# Fitting a nanobody to a charged and oily surface

How can one binder satisfy a surface that mixes acids, bases and exposed hydrophobic side chains? Burying a charge costs it the company of water, while covering an oily group pays only if the shapes fit. This site, on a virulence factor domain-containing protein, poses both problems across its helices, strands and loops.

Target sequence: MASTDITLVCWRDIPAQVIVGKGRKAAKQVLPERFEQAIDRAAMKVGAADTDAYLAEWRKTSLGSQEGDPSDIAAREIARLDAEYDQERLKQLIANDGWA

Starting nanobody: DVQLVESGGGLVQPGGSLRLSCAASGFTISSANMGWFRQAPGKEREFIGAIGRVGGRTYYAISERGRFTISRDNSKNTLYLQMNSLRPEDTAVYYCAATDLTFVDLVLNFEDNYWGQGTLVTVSS

Predicted structure:
């Protein structure tokens, strides 16, 4: 299997989605709901309530590349991020306006 | 099967009001990021506003603030667009959209959304 790029979609530094591959064939998986809840709380806190302000803080970062099935890679990355970002870490991100 | 069906379009005079409905089936609307778009003849599809699945927060395109209100009724699995102070420039086909991905996918990667077939709104004297 070919090596495939892994992209993390974040609002500021709060993760939201993993994308493995490019275009319409990419495997995309959203993190558990508490991540989107943390993003919403941080956005409310900093006053990013209108669409343009809110959308301006979304970012993509590289998590490197891996060989294997894109869906399996995405599932493993979701599980790793889920474990790494426990509720205490998300609370700290919210307290710091969405920044690590 | 995911299905979105818009209704409530029609002819309305300038200054009038209209409420559009989007009946959803095949999923629970509170589990999706949902929104409204419109497309006037000869123009690109334009984002109007959205309601996020988390917290039910609404977001609007700057050009539409104050005139349009998005709401949902979870018991009817239906999304609404209340349009007030309508102008001839609001004439368009109005589309309901949904995604199980992020909010940014709904707005910026909108080709991947689930879409309804649209309902025509005509604002004319």
């Amino acid at each position: 299997m070919a090596s495939t790029d892994i992209t993390l979609v974040c609002w500021r530094d709060i993760p939201a989605q993993v994308i493995v591959g490019k275009g319409r064939k990419a495997a995309k998986q959203v993190l558990p709901e508490r991540f989107e809840q943390a993003i919403d709380r941080a956005a409310m806190k900093v006053g990013a309530a209108d669409t343009d302000a809110y959308l301006a803080e979304w970012r993509k970062t590289s998590l490197g590349s891996q060989e294997g099935d894109p869906s399996d890679i995405a599932a493993r990355e979701i599980a790793r991020l889920d474990a790494e970002y426990d509720q205490e870490r998300l609370k700290q991100l919210i307290a710091n306006d969405g920044w690590a | 099967d995911v299905q979105l069906v818009e209704s409530g379009g029609g002819l309305v005079q300038p200054g009038g009001s209209l409420r559009l409905s989007c009946a959803a089936s095949g999923f629970t609307i509170s589990s999706a990021n949902m929104g409204w778009f419109r497309q006037a003849p000869g123009k690109e599809r334009e984002f109007i506003g959205a309601i996020g699945r988390v917290g039910g927060r609404t977001y609007y395109a700057i050009s539409e603030r104050g005139r349009f209100t998005i709401s949902r009724d979870n018991s009817k699995n239906t999304l609404y667009l209340q349009m007030n102070s309508l102008r001839p420039e609001d004439t368009a086909v109005y589309y309901c959209a949904a995604t199980d991905l992020t909010f940014v996918d709904l707005v910026l990667n909108f080709e991947d959304n689930y879409w309804g077939q649209g309902t025509l709104v005509t604002v004319s004297s």

All structures and binding effects here are inferred by computation, not observed in experiments. Numbering runs sequentially along each chain, without an antibody scheme. Mutations are always in the binder, and each round is compared with the parent sequence, meaning the best design so far.

## Round 1: L101I and D112M

How is predicted binding affected by L101I and D112M in CDR3?

Result: Very negatively. In the parent sequence, L101 rests against target K28, and D112 forms salt bridges with target R24 and K28. The variant cannot be placed reliably on the target. Methionine cannot pair with those bases, a plausible cost, though isoleucine's different branching may also matter.

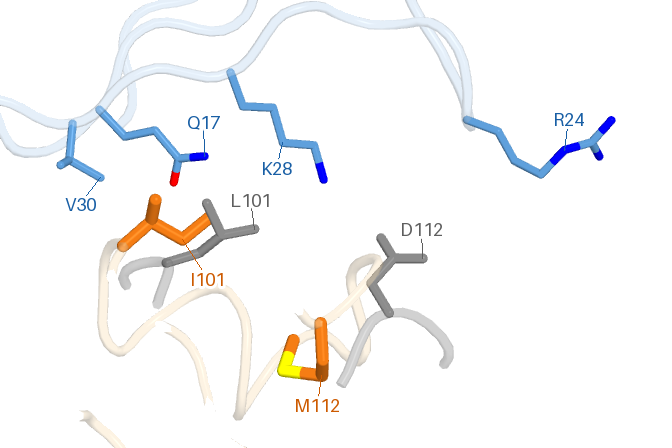
L101I and D112M near target Q17, R24, K28 and V30, with old side chains gray, new ones orange and target residues blue. Here and below, any dashes link polar atoms that lie close in one sampled model; the discussion ignores those that don't recur across predictions.

## Round 2: Y59D and V104A

Do Y59D in CDR2 and V104A in CDR3 weaken or strengthen the modelled association?

Result: They weaken it greatly. Y59 lies against target Y54, and V104 against target L55 and W58. Both mutations remove nonpolar surface, which may explain why no dependable complex emerges, but this round cannot divide the blame.

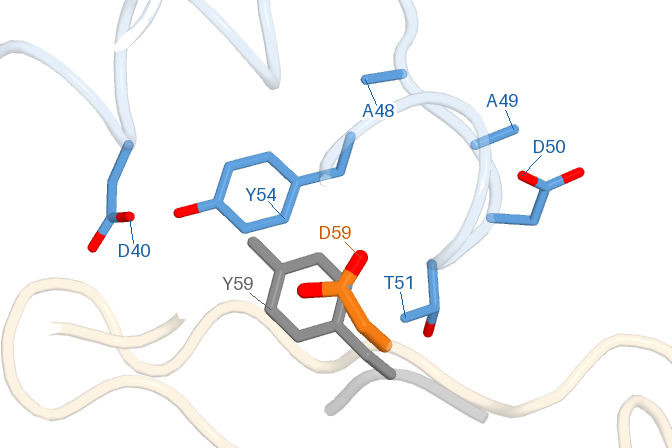
Y59D beside target D40, A48, A49, D50, T51 and Y54.

## Round 3: F103Y and V107Y

Is the CDR3 pair F103Y and V107Y a predicted gain, a loss or neutral for binding?

Result: A large loss. F103 contacts target Y54 and L55, and V107 also meets that leucine. The variant's placement is uncertain. An added hydroxyl at 103 or a much bulkier residue at 107 could suit this hydrophobic patch poorly.

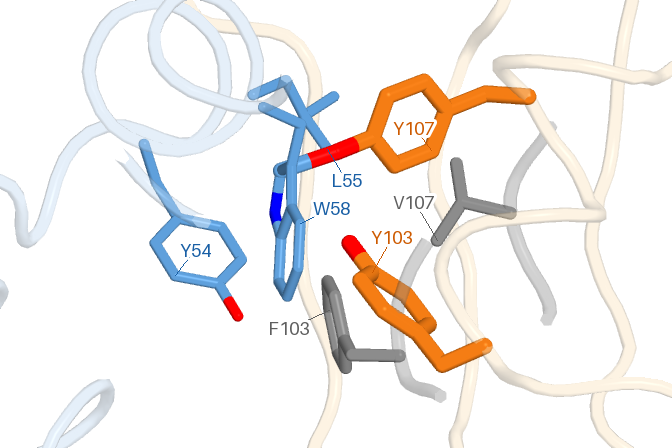
F103Y and V107Y with target Y54, L55 and W58.

## Round 4: G55R and V104A

How does computed binding respond to G55R in CDR2 together with V104A?

Result: Positively, and both mutations enter the parent sequence. G55 has no stable contact, whereas R55 forms a salt bridge with target D40, despite sitting near the like charge of target R41. A104 keeps target W58 but loses L55. Nearby, binder T102 gains contact with target W58 and a backbone hydrogen bond to Q17. The new charge pair may drive the improvement, but neither mutation is tested alone.

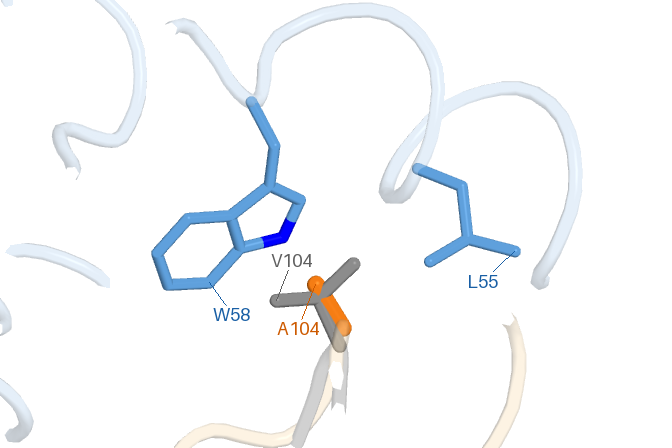
V104A beside target L55 and W58.

## Round 5: R57L

Is R57L in CDR2 expected to weaken or strengthen the association?

Result: To weaken it severely. R57 both pairs with target D40 and leans on target M44. Leucine could offer the methionine a nonpolar partner but has nothing for the acid, and the model finds no convincing arrangement. Arginine's charged tip therefore seems important.

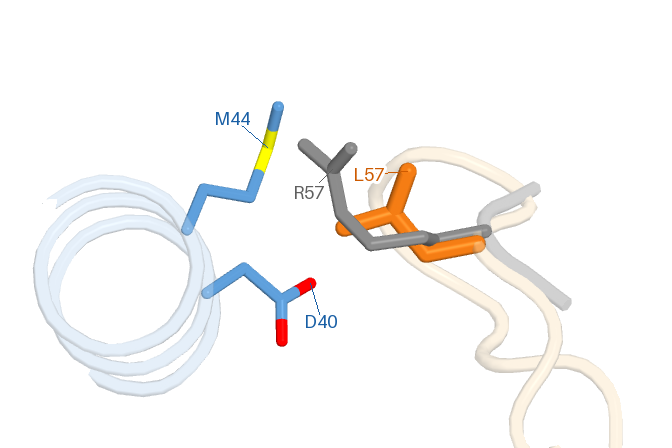
R57L with target D40 and M44.

## Round 6: R53N and D105A

Would you label R53N in CDR2 with D105A in CDR3 a gain, a loss or neutral?

Result: A loss in predicted binding. R53 lies along target E36 and forms a salt bridge with it, while D105 hydrogen-bonds to target Q17. The variant's contacts are uncertain, but asparagine lacks the charge and alanine the hydrogen-bonding group, so either could be responsible.

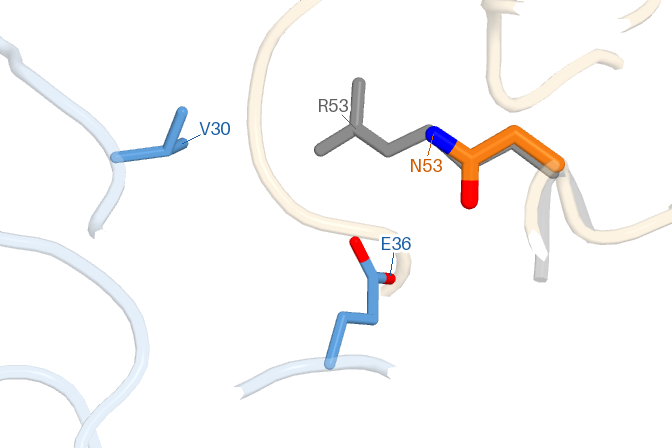
R53N near target V30 and E36.

## Round 7: R53V and R57E

How is modelled binding affected by R53V and R57E?

Result: Very negatively. These CDR2 arginines pair with target E36 and D40, one helical turn apart. Valine removes one positive charge and glutamate reverses the other. No reliable binding mode remains, consistent with lost attraction and added repulsion along the acidic helix.

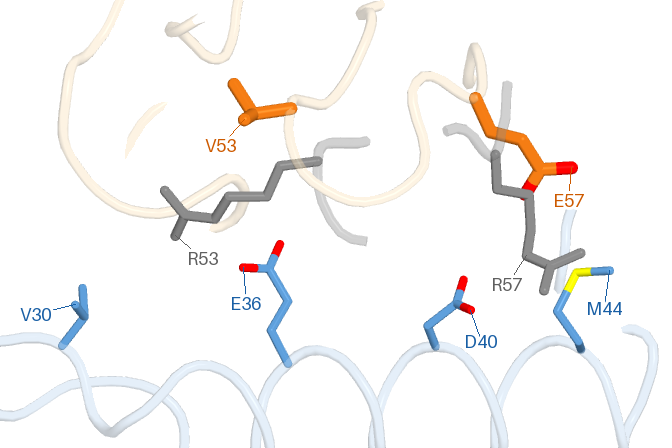
R53V and R57E near target V30, E36, D40 and M44.

## Round 8: Y59D

Does Y59D on its own weaken or strengthen the predicted association?

Result: It weakens it greatly. Y59 now contacts target T51 and Y54, and with aspartate the complex is poorly defined. Unlike round 2, this isolates the mutation. A short acid probably covers that surface badly, and may be repelled by nearby target D40 and D50.

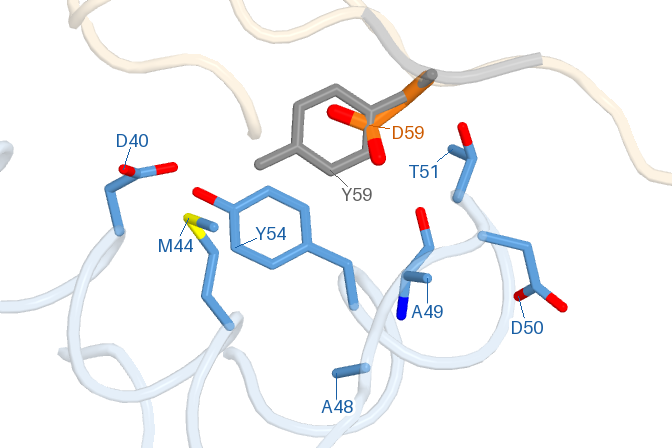
Y59D among target D40, M44, A48, A49, D50, T51 and Y54.

## Round 9: N33Y and D100S

Gain, loss or neutral: what is predicted for N33Y in CDR1 with D100S in CDR3?

Result: A large loss. N33 hydrogen-bonds to target E36, while D100 only grazes target V30. Tyrosine might crowd the acid, or serine might alter the CDR3 conformation. Without a trustworthy structure of the variant, the cause stays open.

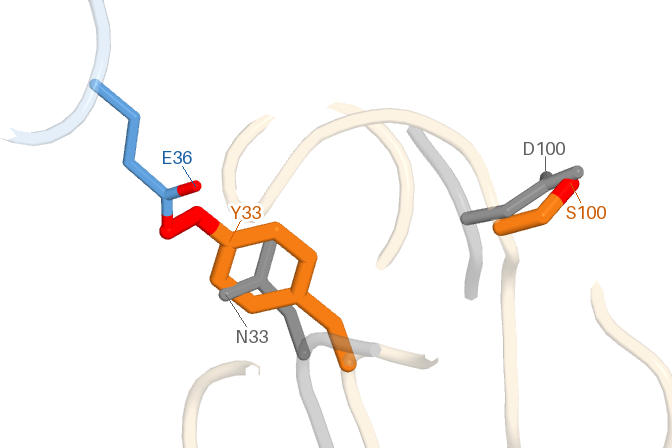
N33Y and D100S with target E36.

## Round 10: S31T and A104P

What do S31T in CDR1 and A104P in CDR3 do to computed binding?

Result: They improve it greatly, and both are carried forward. Neither serine nor threonine at 31 holds a steady target contact. A104 reaches only target W58, whereas P104 covers L55 as well. Binder D105 gains a salt bridge with target K28, although T102 loses its backbone hydrogen bond to target Q17. Proline plausibly adds nonpolar contact while stiffening the loop, but S31T may contribute too.

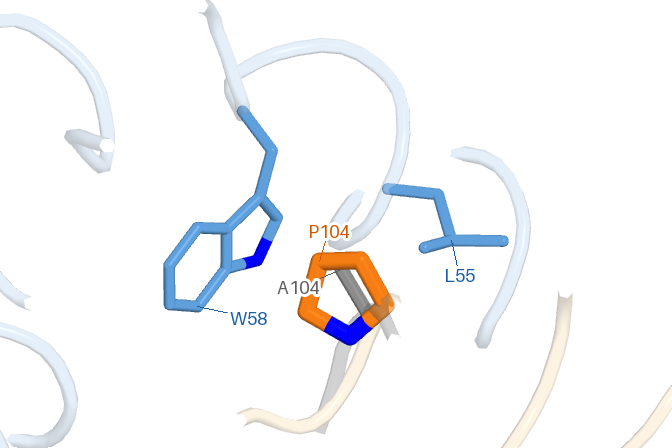
A104P beside target L55 and W58.

## Round 11: V54N and N109E

Do V54N in CDR2 and N109E in CDR3 loosen or tighten the modelled association?

Result: They loosen it. Binder V54 sits against target E36, Q37 and D40, while N54 meets target E33 instead. Binder R55 also loses its salt bridge with target D40. N109 just brushes target K28, and E109 has no lasting contact. The disturbance in CDR2 looks the likelier cause, though it is not isolated.

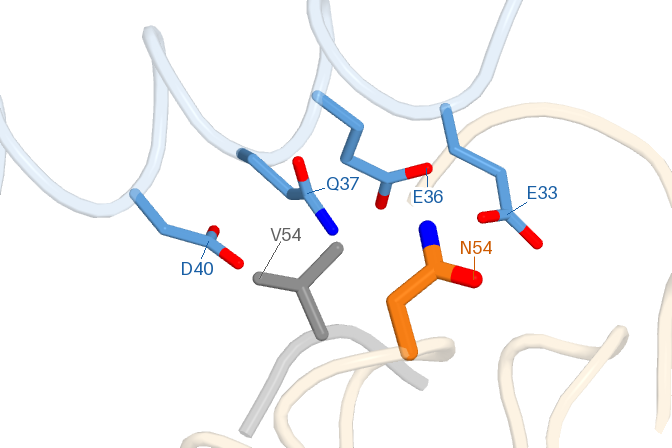
V54N with target E33, E36, Q37 and D40.

## Round 12: P104S

Does P104S count as a gain, a loss or neutral for predicted binding?

Result: A large loss. Serine keeps proline's contact with target W58 but gives up L55, and the salt bridge from binder D105 to target K28 disappears. Both lost contacts arrived in round 10, suggesting that proline helps position its neighbor as well as filling space.

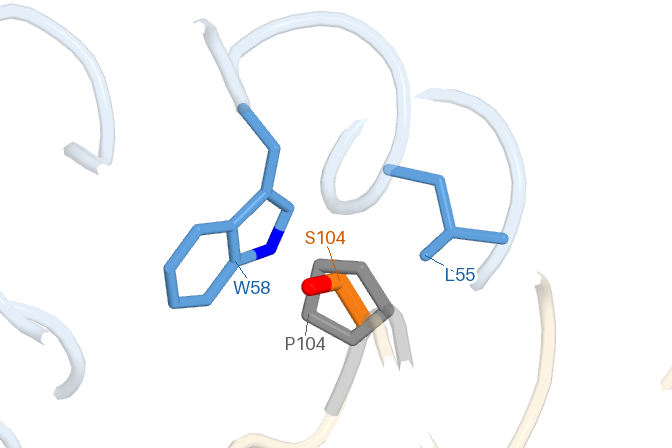
P104S beside target L55 and W58.

## Round 13: R53L and T102L

How is binding expected to respond to R53L in CDR2 and T102L in CDR3?

Result: Very negatively. R53 pairs with target E36, and T102 fits against target Q17 and W58. Leucine cancels the charge at 53 and may be too bulky at 102. The variant has no well-defined placement to distinguish these explanations.

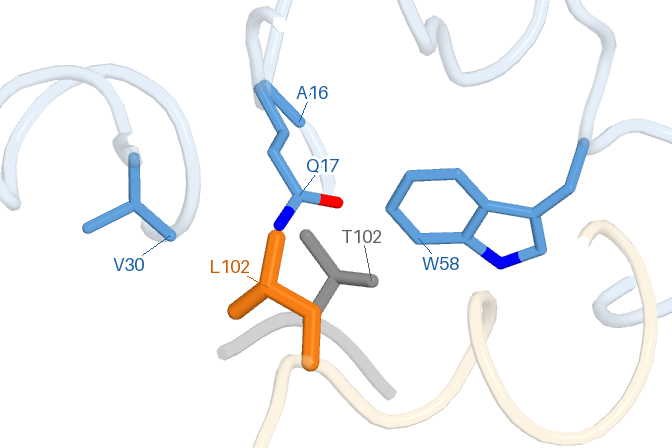
T102L near target A16, Q17, V30 and W58.

## Round 14: G52L

Does G52L in CDR2 weaken or strengthen the computed association?

Result: It strengthens it greatly, and L52 joins the parent sequence. Glycine makes no consistent contact here, whereas leucine reaches the ring of target Y54. Binder Y59 adds contact with target D50, while binder V54 loses target E36. This single mutation earns the credit, probably by filling unused space beside an aromatic ring.

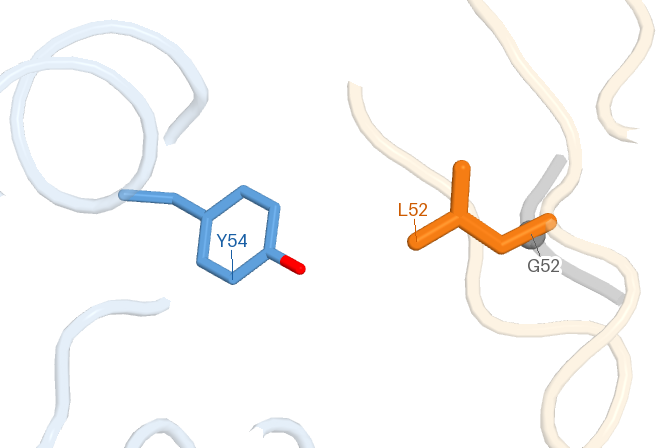
G52L beside target Y54.

## Round 15: Y59M

Which label fits Y59M for predicted binding: gain, loss or neutral?

Result: About neutral, so the parent sequence keeps tyrosine. Y59 spans target A49, D50, T51 and Y54. Methionine retains only target Y54, while binder V54 regains target E36. Set against aspartate, this suggests that nonpolar coverage matters more here than the ring itself.

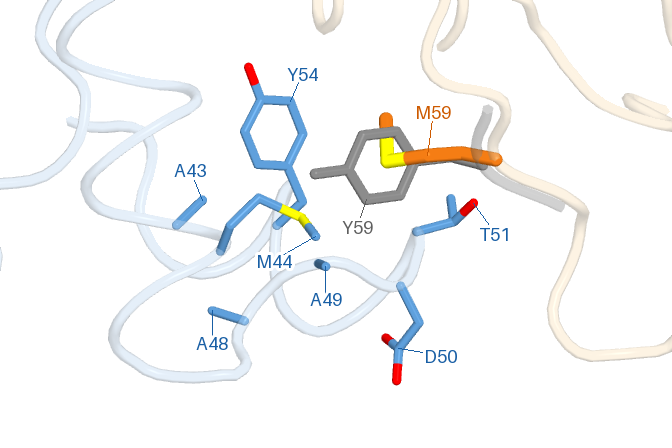
Y59M among target A43, M44, A48, A49, D50, T51 and Y54.

## Round 16: Y59L and F103R

How is modelled binding affected by Y59L with F103R?

Result: Very negatively. F103 covers target T51, Y54 and L55, but R103 meets target Q17 instead, and the binder shifts. L59 keeps target D50 and Y54, trading A49 and T51 for L55. Binder Y60 loses its backbone hydrogen bond to target T51, and T102 leaves target Q17 and W58. New contacts from binder F47, V54 and R57 evidently do not compensate. Putting a charge on the hydrophobic patch is the likelier problem, though Y59L is not tested separately.

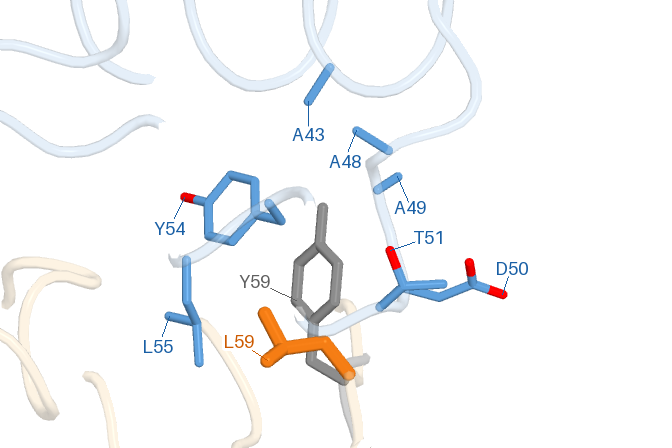
Y59L among target A43, A48, A49, D50, T51, Y54 and L55.

## Round 17: R57Q

Does R57Q weaken or strengthen the predicted association?

Result: It weakens it. Arginine's salt bridge with target D40 and contact with M44 give way to a glancing touch on D40. Binder R55 moves against both target residues, perhaps softening the loss. Polarity without charge appears to be an incomplete substitute.

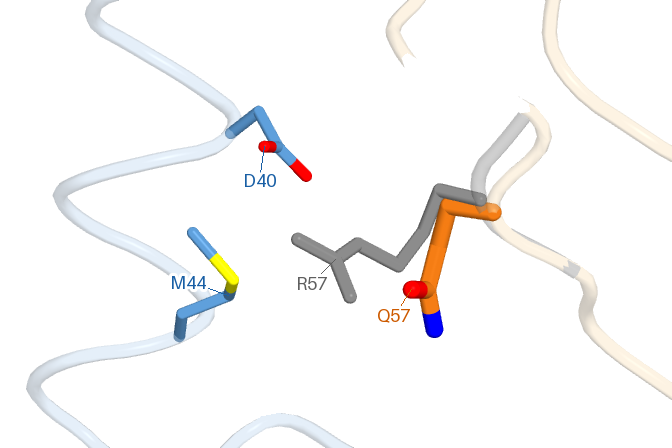
R57Q with target D40 and M44.

## Round 18: R57Y and F103N

Are R57Y and F103N together a gain, a loss or neutral for computed binding?

Result: A large loss. Tyrosine cannot reproduce R57's salt bridge with target D40, and asparagine lacks the broad face that F103 lays over target T51, Y54 and L55. Either could explain why the model settles on no clear complex.

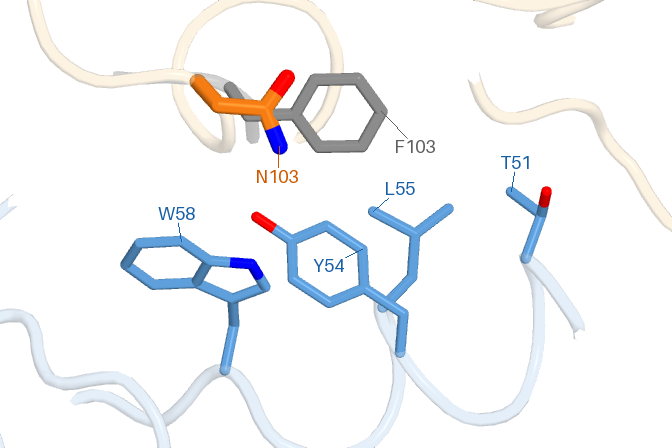
F103N near target T51, Y54, L55 and W58.

## What does this target want?

The best design comes from round 14. It carries S31T, G52L, G55R and V104P relative to the start, and is predicted to bind far better, with a confidently modelled interface.

Final sequence: DVQLVESGGGLVQPGGSLRLSCAASGFTISTANMGWFRQAPGKEREFIGAILRVRGRTYYAISERGRFTISRDNSKNTLYLQMNSLRPEDTAVYYCAATDLTFPDLVLNFEDNYWGQGTLVTVSS

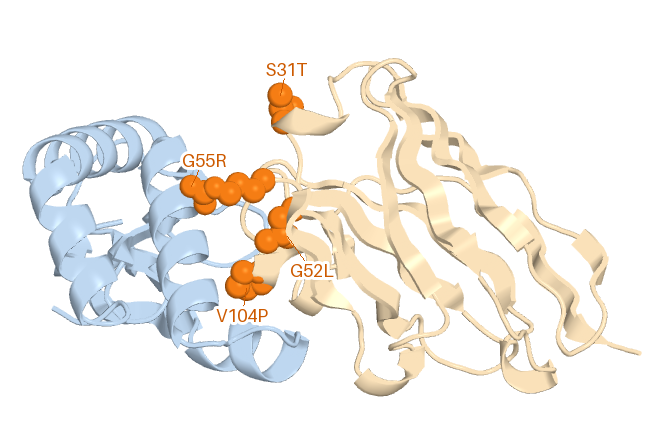
The final complex, with the target pale blue, the binder pale orange and side chains that differ from the start as orange spheres.

Along the acidic helix, the predictions favor positive charge from CDR2: R53 for target E36, and R55 and R57 for target D40. The evidence is cleanest at 57, where leucine and glutamine each fall short as single mutations.

Over target Y54, L55 and W58, they favor fitted nonpolar side chains: leucine at binder position 52, tyrosine or methionine at 59, phenylalanine at 103 and proline at 104. Nearby, they favor keeping binder D105 and D112 opposite target K28 and R24. Support for F103 and these acids comes from contacts and paired mutations only.

The predictions argue against neutralizing or reversing the CDR2 arginines, and against placing charged or small polar side chains on the hydrophobic patch, most clearly aspartate at 59 and serine at 104.